Researcher: An aspartate, charged among the alanines and leucines of a helical surface, marks this site on a YCII-related domain-containing protein from Kribbella. The binder is a nanobody.

The target is: MAKYLILLTAPDHYNRWNAADETTRDQYLADLAAFTTAVRAHGTLHAVLPLLPTEPPTDLHGAYLVDLPDHSTADNLTKLLPSPCEIRECQDVGIPITA

The starting nanobody is: QVQLVESGGGLVQAGGSLRLSCAASGFTASSMVMWWYRQAPGKEREWVAAIDWSMGYTVYADSVKGRFTISRDNAKNTVYLQMNSLKPEDTAVYYCNVRDDEYEVMMARYWGQGTQVTVSA

Backbone model:
């Protein structure tokens, strides 16, 4: 198992979300749910981090913190996401993820 | 142009099985995801299962996990939904769709016409 930060990046995400109809939003959320379900089947979902927009805007709109067996698994599972993403392996510094 | 045609729906008694098919044409996609959705009368359309076309990864909604199996046949460009241990609450019109996986945008989906599944008590 390794820990991954999955960064969701898409140009103009918040404007596109706000302009989308209910059917499009429901489909987007279903894709997110499929991803989180797959993560739980292969590892651990530690956090779902939807982000507020910034000024000036950036493409970053969300993140996931997960444990998965390897980078290849992360590559395969993130294909379910409805947004481009960047996968970054976290350094293990012995600090636990607990509330 | 992408075309999707569902078939295999019908009337079945509770505890029975059906196999749905979704024949796809008009696309070549190494990264497309194929989905089954369903819509019961008076309810919102909900996702049921998905399969990644290239790698064959599968995912299921909790309400169908262990009862339904999604699969594909690359030679026939067809996705299947095997539905076992059917319940009256599985009664719905079942739709397949594909998401065009063009990065950096929310993309339109291509939908089939739907196939009716009716599960009697």
């Amino acid at each position: 198992m390794a820990k991954y930060l999955i960064l969701l990046t898409a140009p103009d995400h918040y404007n596109r979300w706000n302009a989308a109809d209910e059917t499009t939003r429901d489909q987007y959320l279903a894709d997110l749910a499929a991803f989180t379900t797959a993560v739980r089947a292969h590892g651990t979902l530690h956090a779902v981090l939807p982000l507020l927009p910034t000024e000036p805007p950036t493409d970053l709109h969300g993140a996931y913190l997960v444990d998965l067996p390897d980078h290849s698994t992360a590559d395969n599972l993130t294909k379910l996401l409805p947004s481009p993403c960047e996968i970054r392996e976290c350094q293990d510094v012995g600090i636990p993820i607990t509330a | 142009q992408v075309q999707l045609v569902e078939s295999g729906g019908g009337l079945v008694q509770a505890g029975g099985s059906l196999r749905l098919s979704c024949a796809a044409s008009g696309f070549t996609a190494s990264s497309m995801v194929m989905w089954w959705y369903r819509q019961a009368p008076g309810k919102e359309r909900e996702w049921v299962a998905a399969i990644d076309w290239s790698m064959g990864y599968t995912v299921y909604a909790d309400s169908v996990k262990g009862r339904f199996t999604i699969s594909r046949d690359n030679a026939k460009n067809t996705v299947y939904l095997q539905m076992n241990s059917l319940k009256p609450e599985d009664t719905a019109v079942y739709y397949c769709n594909v998401r065009d996986d063009e990065y950096e945008v929310m993309m339109a989906r291509y939908w089939g016409q739907g196939t009716q599944v009716t599960v009697s008590a």

Modeller: That aspartate is the target's D31. Numbering is sequential along each chain and follows no antibody scheme. All structures and outcomes here are computed predictions, untested by experiment.

Researcher: In the binder's CDR2, Y57 rests against target N76 and L77. Which binds more tightly, the Y57F variant or the starting design?

Modeller: The variant is predicted to, so it becomes the reference, the best design so far, on which further mutations are made. F57 keeps both contacts and reaches target L80, as does binder W35. Removing the hydroxyl probably lets the ring settle better against the leucines.

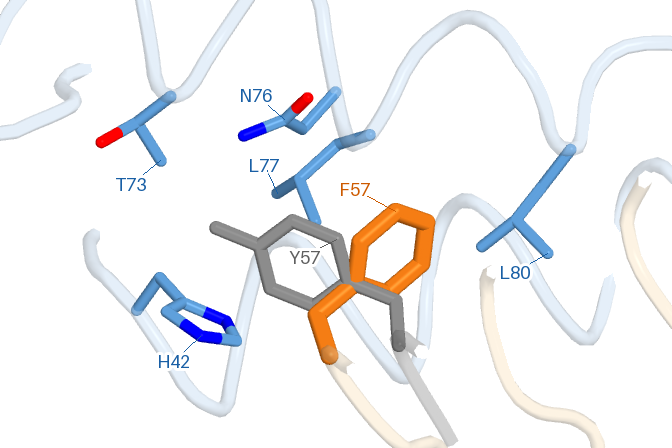
Y57F near target N76, L77 and L80, with the old side chain gray, the new one orange and target residues blue. In every panel, a dashed line is a polar contact in that particular model; the description keeps to bonds found in a majority of the models.

Researcher: M32, in CDR1, has no steady contact with the target. What's M32D likely to do to binding?

Modeller: Likely enhance it, and the mutation is carried forward. D32 makes no steady contact in this variant either, so the contacts don't explain the gain.

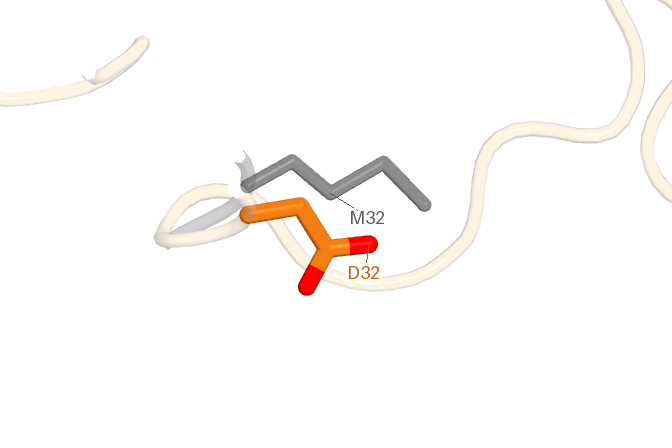
M32D, with no target residue near enough to draw.

Researcher: R109, in CDR3, forms a salt bridge with target D31. Does R109N make the binder stick better?

Modeller: No, it makes predicted binding far worse. N109 only grazes target Q27. Asparagine is shorter and uncharged, and apparently cannot replace arginine as a partner for the aspartate.

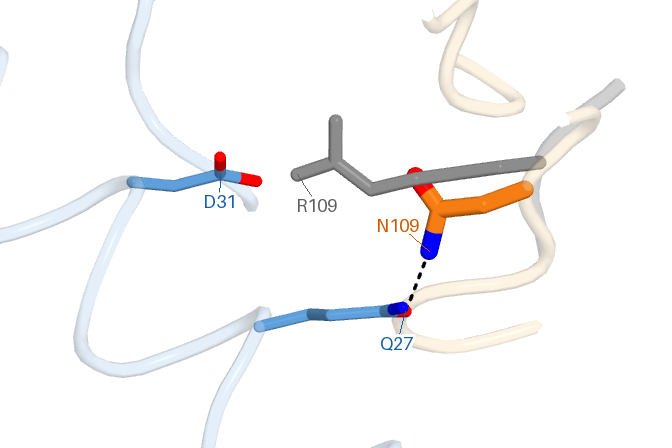
R109N beside target Q27 and D31.

Researcher: The binder's S31, in CDR1, makes no lasting target contact. Is S31F expected to increase affinity?

Modeller: No; essentially no change is expected, and the reference keeps serine. The phenylalanine finds no steady partner, so its extra hydrophobic surface presumably goes unused.

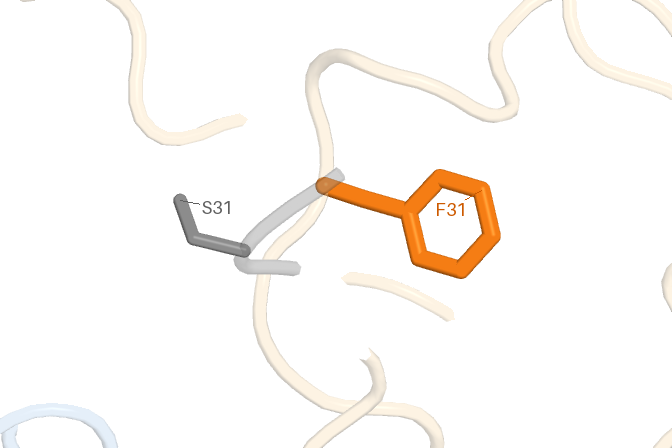
S31F, with the old binder laid onto the new pose and no target residue close enough to show.

Researcher: Y103, in CDR3, touches target P84 in the starting design but has no steady contact in the reference. Does Y103T strengthen the binder's hold?

Modeller: No, predicted binding stays roughly where it was, and the mutation is not kept. T103 has no steady partner either. Binder M106 loses contact with target W17, apparently at little cost.

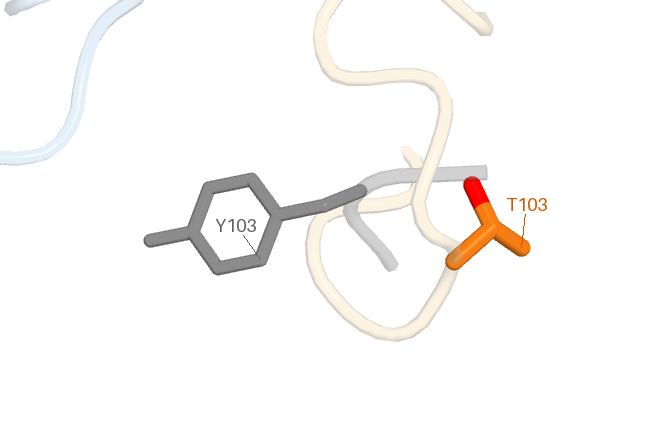
Y103T, with the old binder superimposed on the new pose and no target residue within drawing range.

Researcher: Y103S puts serine in place of that same unengaged tyrosine. Is this variant going to bind worse?

Modeller: No, better, by prediction, and it becomes the reference. S103 only brushes target R16, but its loop gains contacts: binder R99 meets target P82, binder E104 makes a backbone hydrogen bond with target R16, and binder M107 meets target Q27. A small polar residue may let CDR3 seat more closely, which the branched threonine doesn't seem to achieve.

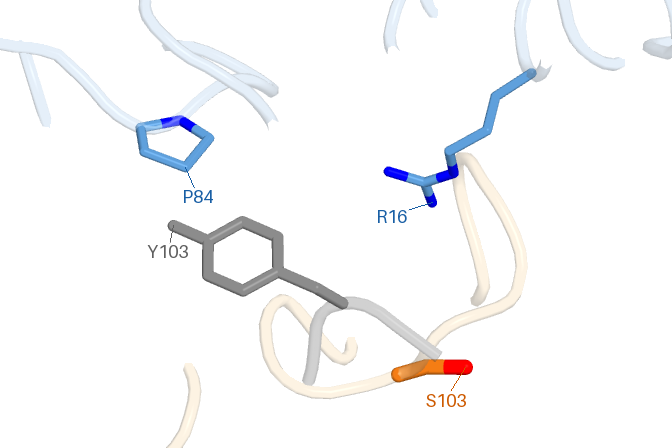
Y103S near target R16 and P84.

Researcher: Binder F57 now lies against target N76, L77, K79 and L80. Compare the F57L variant with the reference: which binds more tightly?

Modeller: The reference does, by a large predicted margin. L57 retains only N76 and L77. Binder E104 gains a salt bridge with target R16, but binder D52, R99 and M106 lose packing against target K79, P82 and R16, respectively. Leucine is hydrophobic, yet probably cannot span the patch as a flat ring does.

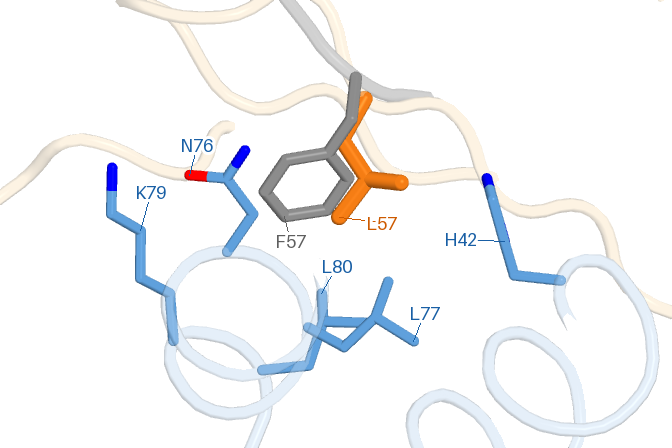
F57L among target N76, L77, K79 and L80.

Researcher: W35, in CDR1, sits against target D31, A34 and L80. What's W35R likely to do to binding?

Modeller: Likely diminish it greatly. R35 trades those contacts for a hydrogen bond to the backbone of target K79. The reference's salt bridge from binder D32 to that lysine goes, and binder W47 and F57 lose target A30 and L80, respectively. Even with an aspartate nearby, this spot seems to need tryptophan's broad surface more than another positive charge.

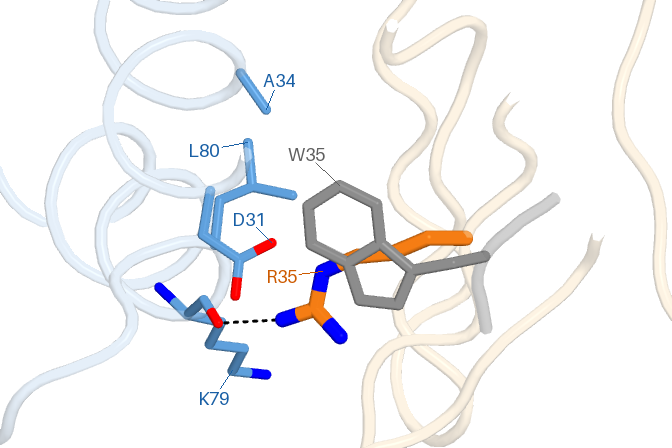
W35R with target D31, A34, K79 and L80.

Researcher: M106, in CDR3, nestles among target R16, W17, T24 and Y28. Does M106D make the binder stick better?

Modeller: No, modelled binding is far worse. D106 merely skims target T24 and P82. Binder V59 picks up target A34, but other contacts go, including binder E104's backbone hydrogen bond with target R16. A short carboxylate is costly to strip of water and probably fills this partly aromatic pocket poorly.

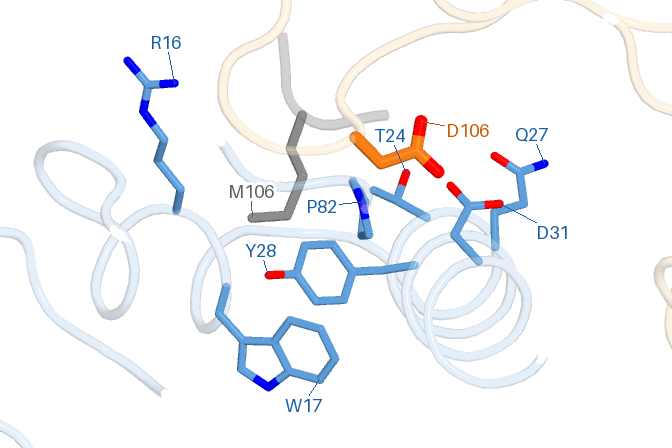
M106D amid target residues including R16, W17, T24 and Y28.

Researcher: F57S replaces the binder's ring over target N76, L77, K79 and L80 with serine. Is it expected to increase affinity?

Modeller: No; a large decrease is expected. S57 hardly reaches even N76. Binder D32 and S54 lose their polar links to target K79, and binder W47 leaves target T37. Removing the ring seems to loosen its surroundings too.

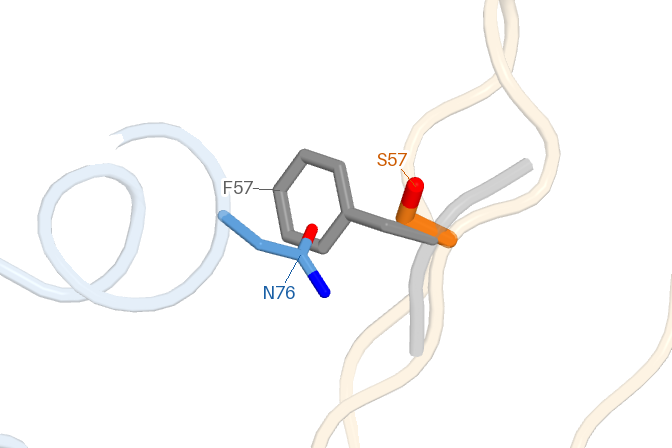
F57S near target N76, with the old binder laid onto the new pose.

Researcher: Binder S103 makes only glancing contact with target R16. Does S103W strengthen the hold?

Modeller: No, predicted binding gets much weaker. W103 reaches target A10, P11 and P84, but binder R99 loses target P82 and binder M107 loses target Q27. The tryptophan may win its own contacts by shifting the loop away from more useful ones.

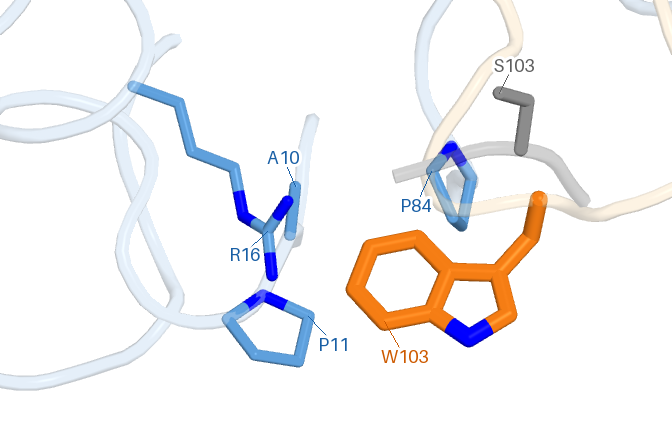
S103W near target A10, P11, R16 and P84, with the old binder superimposed on the new pose.

Researcher: F57N puts an amide where the binder's ring meets target N76, L77, K79 and L80. Is this variant going to bind worse?

Modeller: Yes, far worse, in the prediction. N57 holds only N76. Binder V33 gains target L80, while binder D52 loses its packing against target K79. A small polar group is probably a poor cover for the two leucines.

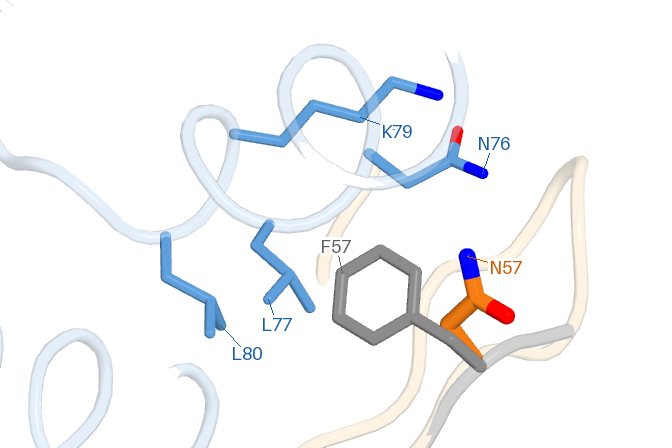
F57N beside target N76, L77, K79 and L80.

Researcher: S54, in CDR2, hydrogen-bonds to target K79. Which binds more tightly, the S54A variant or the reference?

Modeller: The reference is predicted to, by far. A54 has no steady contact, and binder D52, R99 and M107 lose packing against target K79, P82 and T24, respectively. Only a hydroxyl is removed, which suggests that its bond to the lysine helps position the wider interface.

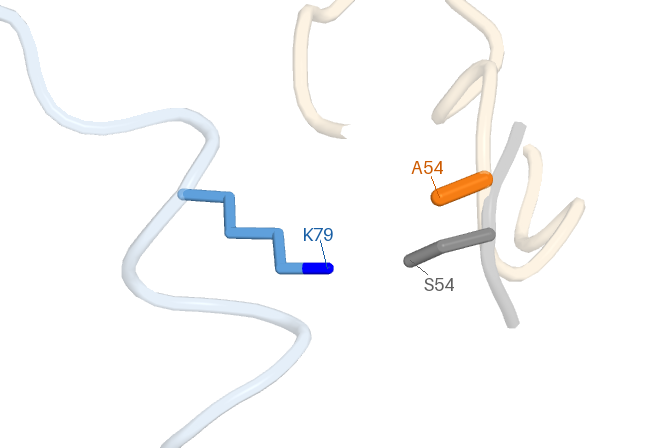
S54A next to target K79.

Researcher: S103F places a phenyl ring where the binder's serine brushes target R16. What's it likely to do to binding?

Modeller: Likely diminish it. F103 makes a backbone hydrogen bond with target R16 and leans on target P84, but binder D52 and R99 lose packing against target K79 and P82, respectively. As with tryptophan, local gains seem not to repay losses elsewhere, though the drop is smaller.

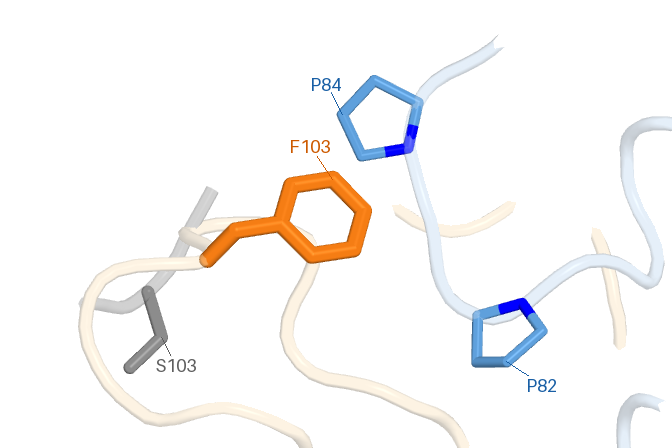
S103F near target P82 and P84.

Researcher: R109M swaps the binder's arginine, salt-bridged to target D31, for methionine. Does it make the binder stick better?

Modeller: No, it makes predicted binding far worse. The binder cannot be placed reliably on the target, so there are no new contacts to interpret. With both a polar and a long nonpolar replacement faring badly, the charge is probably what matters.

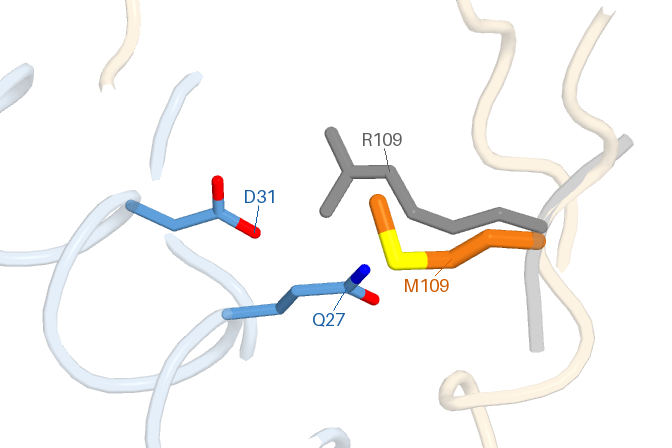
R109M with target Q27 and D31.

Researcher: Binder S103, lightly touching target R16, becomes valine in S103V. Is that expected to increase affinity?

Modeller: No; a large decrease is expected. V103 has no steady partner, and binder R99 and M107 again lose target P82 and Q27, respectively. Size alone cannot explain this position, since valine fares worse than phenylalanine. Serine may suit the loop by being at once small, polar and unbranched.

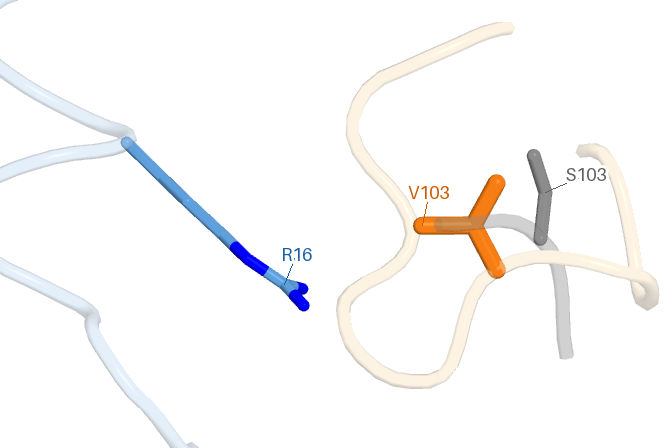
S103V beside target R16.

Researcher: V33, in CDR1, touches target K79. Does V33W strengthen the binder's hold?

Modeller: No, computed binding gets much weaker. W33 contacts target N76, L77, K79 and L80 and hydrogen-bonds to the backbone of N76. Binder Y37 and D52 also gain target Q27 and N76, respectively. However, D52 loses both its salt bridge and its packing with K79, and binder W35 loses target D31. The bulky ring probably displaces interactions worth more than those it adds.

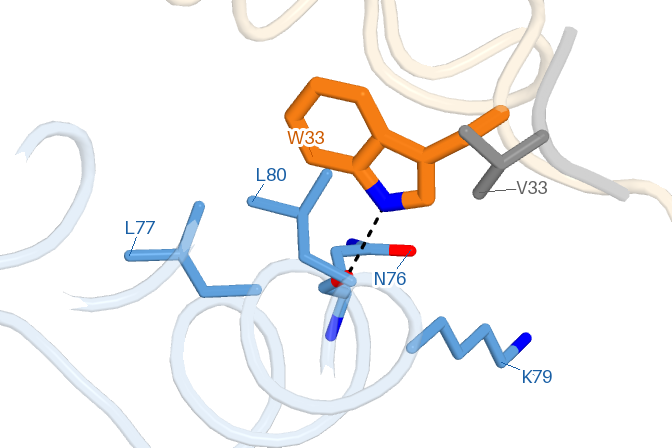
V33W among target N76, L77, K79 and L80.

Researcher: F57P puts proline at the binder's contact with target N76, L77, K79 and L80. Is this variant going to bind worse?

Modeller: Yes, it is predicted to bind far worse. P57 keeps N76 and L77 but misses K79 and L80, and binder M55 comes away from target N76. Proline likely lacks the reach, and it may also distort the CDR2 backbone.

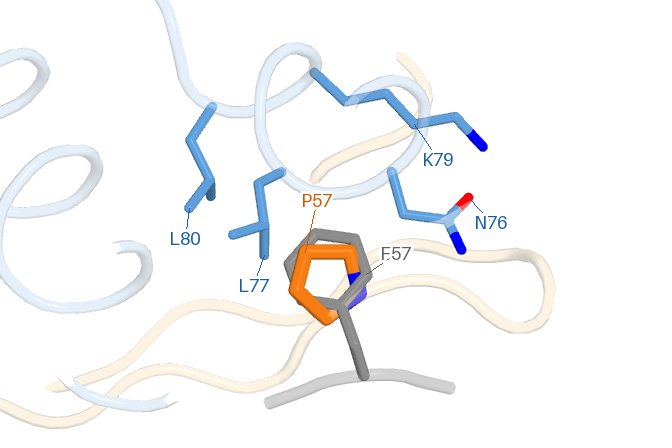
F57P with target N76, L77, K79 and L80.

Researcher: Which design ranks best overall?

Modeller: The M32D/Y57F/Y103S variant. It is predicted to bind far better than the starting design, and its interface is modelled with confidence.

Its sequence is: QVQLVESGGGLVQAGGSLRLSCAASGFTASSDVMWWYRQAPGKEREWVAAIDWSMGFTVYADSVKGRFTISRDNAKNTVYLQMNSLKPEDTAVYYCNVRDDESEVMMARYWGQGTQVTVSA

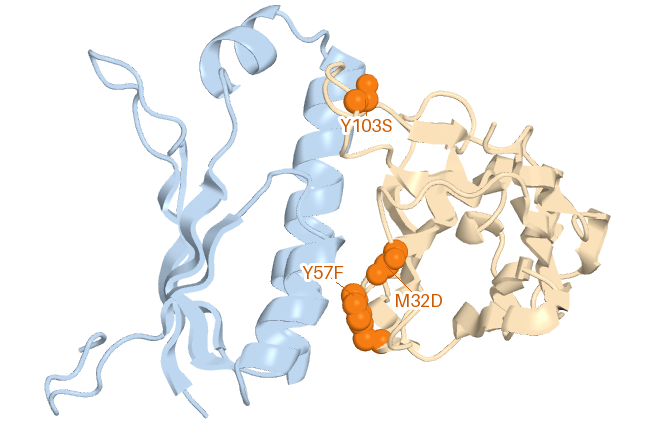
The final complex, with the target pale blue, the binder pale orange and the M32D/Y57F/Y103S side chains as orange spheres.

Researcher: What does this target want from a binder?

Modeller: The predictions favor polar partners for two of its charges, with hydrophobic packing around them. Target D31 takes salt bridges from binder R109 and R99, though only R109 is varied here. Target K79 takes a hydrogen bond from the hydroxyl of binder S54 and salt bridges from binder D32 and D52.

For the binder's packing, they favor tryptophan at 35, phenylalanine at 57 to cover target L77 and L80, and methionine at 106 against target W17 and Y28. Binder position 103 does best as serine, seemingly because that lets its neighbours engage, and 33 does much better as valine than as tryptophan.

They argue against neutralizing binder R109, removing the hydroxyl at 54 or the aromatic ring at 57, putting charge at 35 or 106, and adding hydrophobic bulk at 33 or 103, where a side chain can gain contacts while predicted binding falls.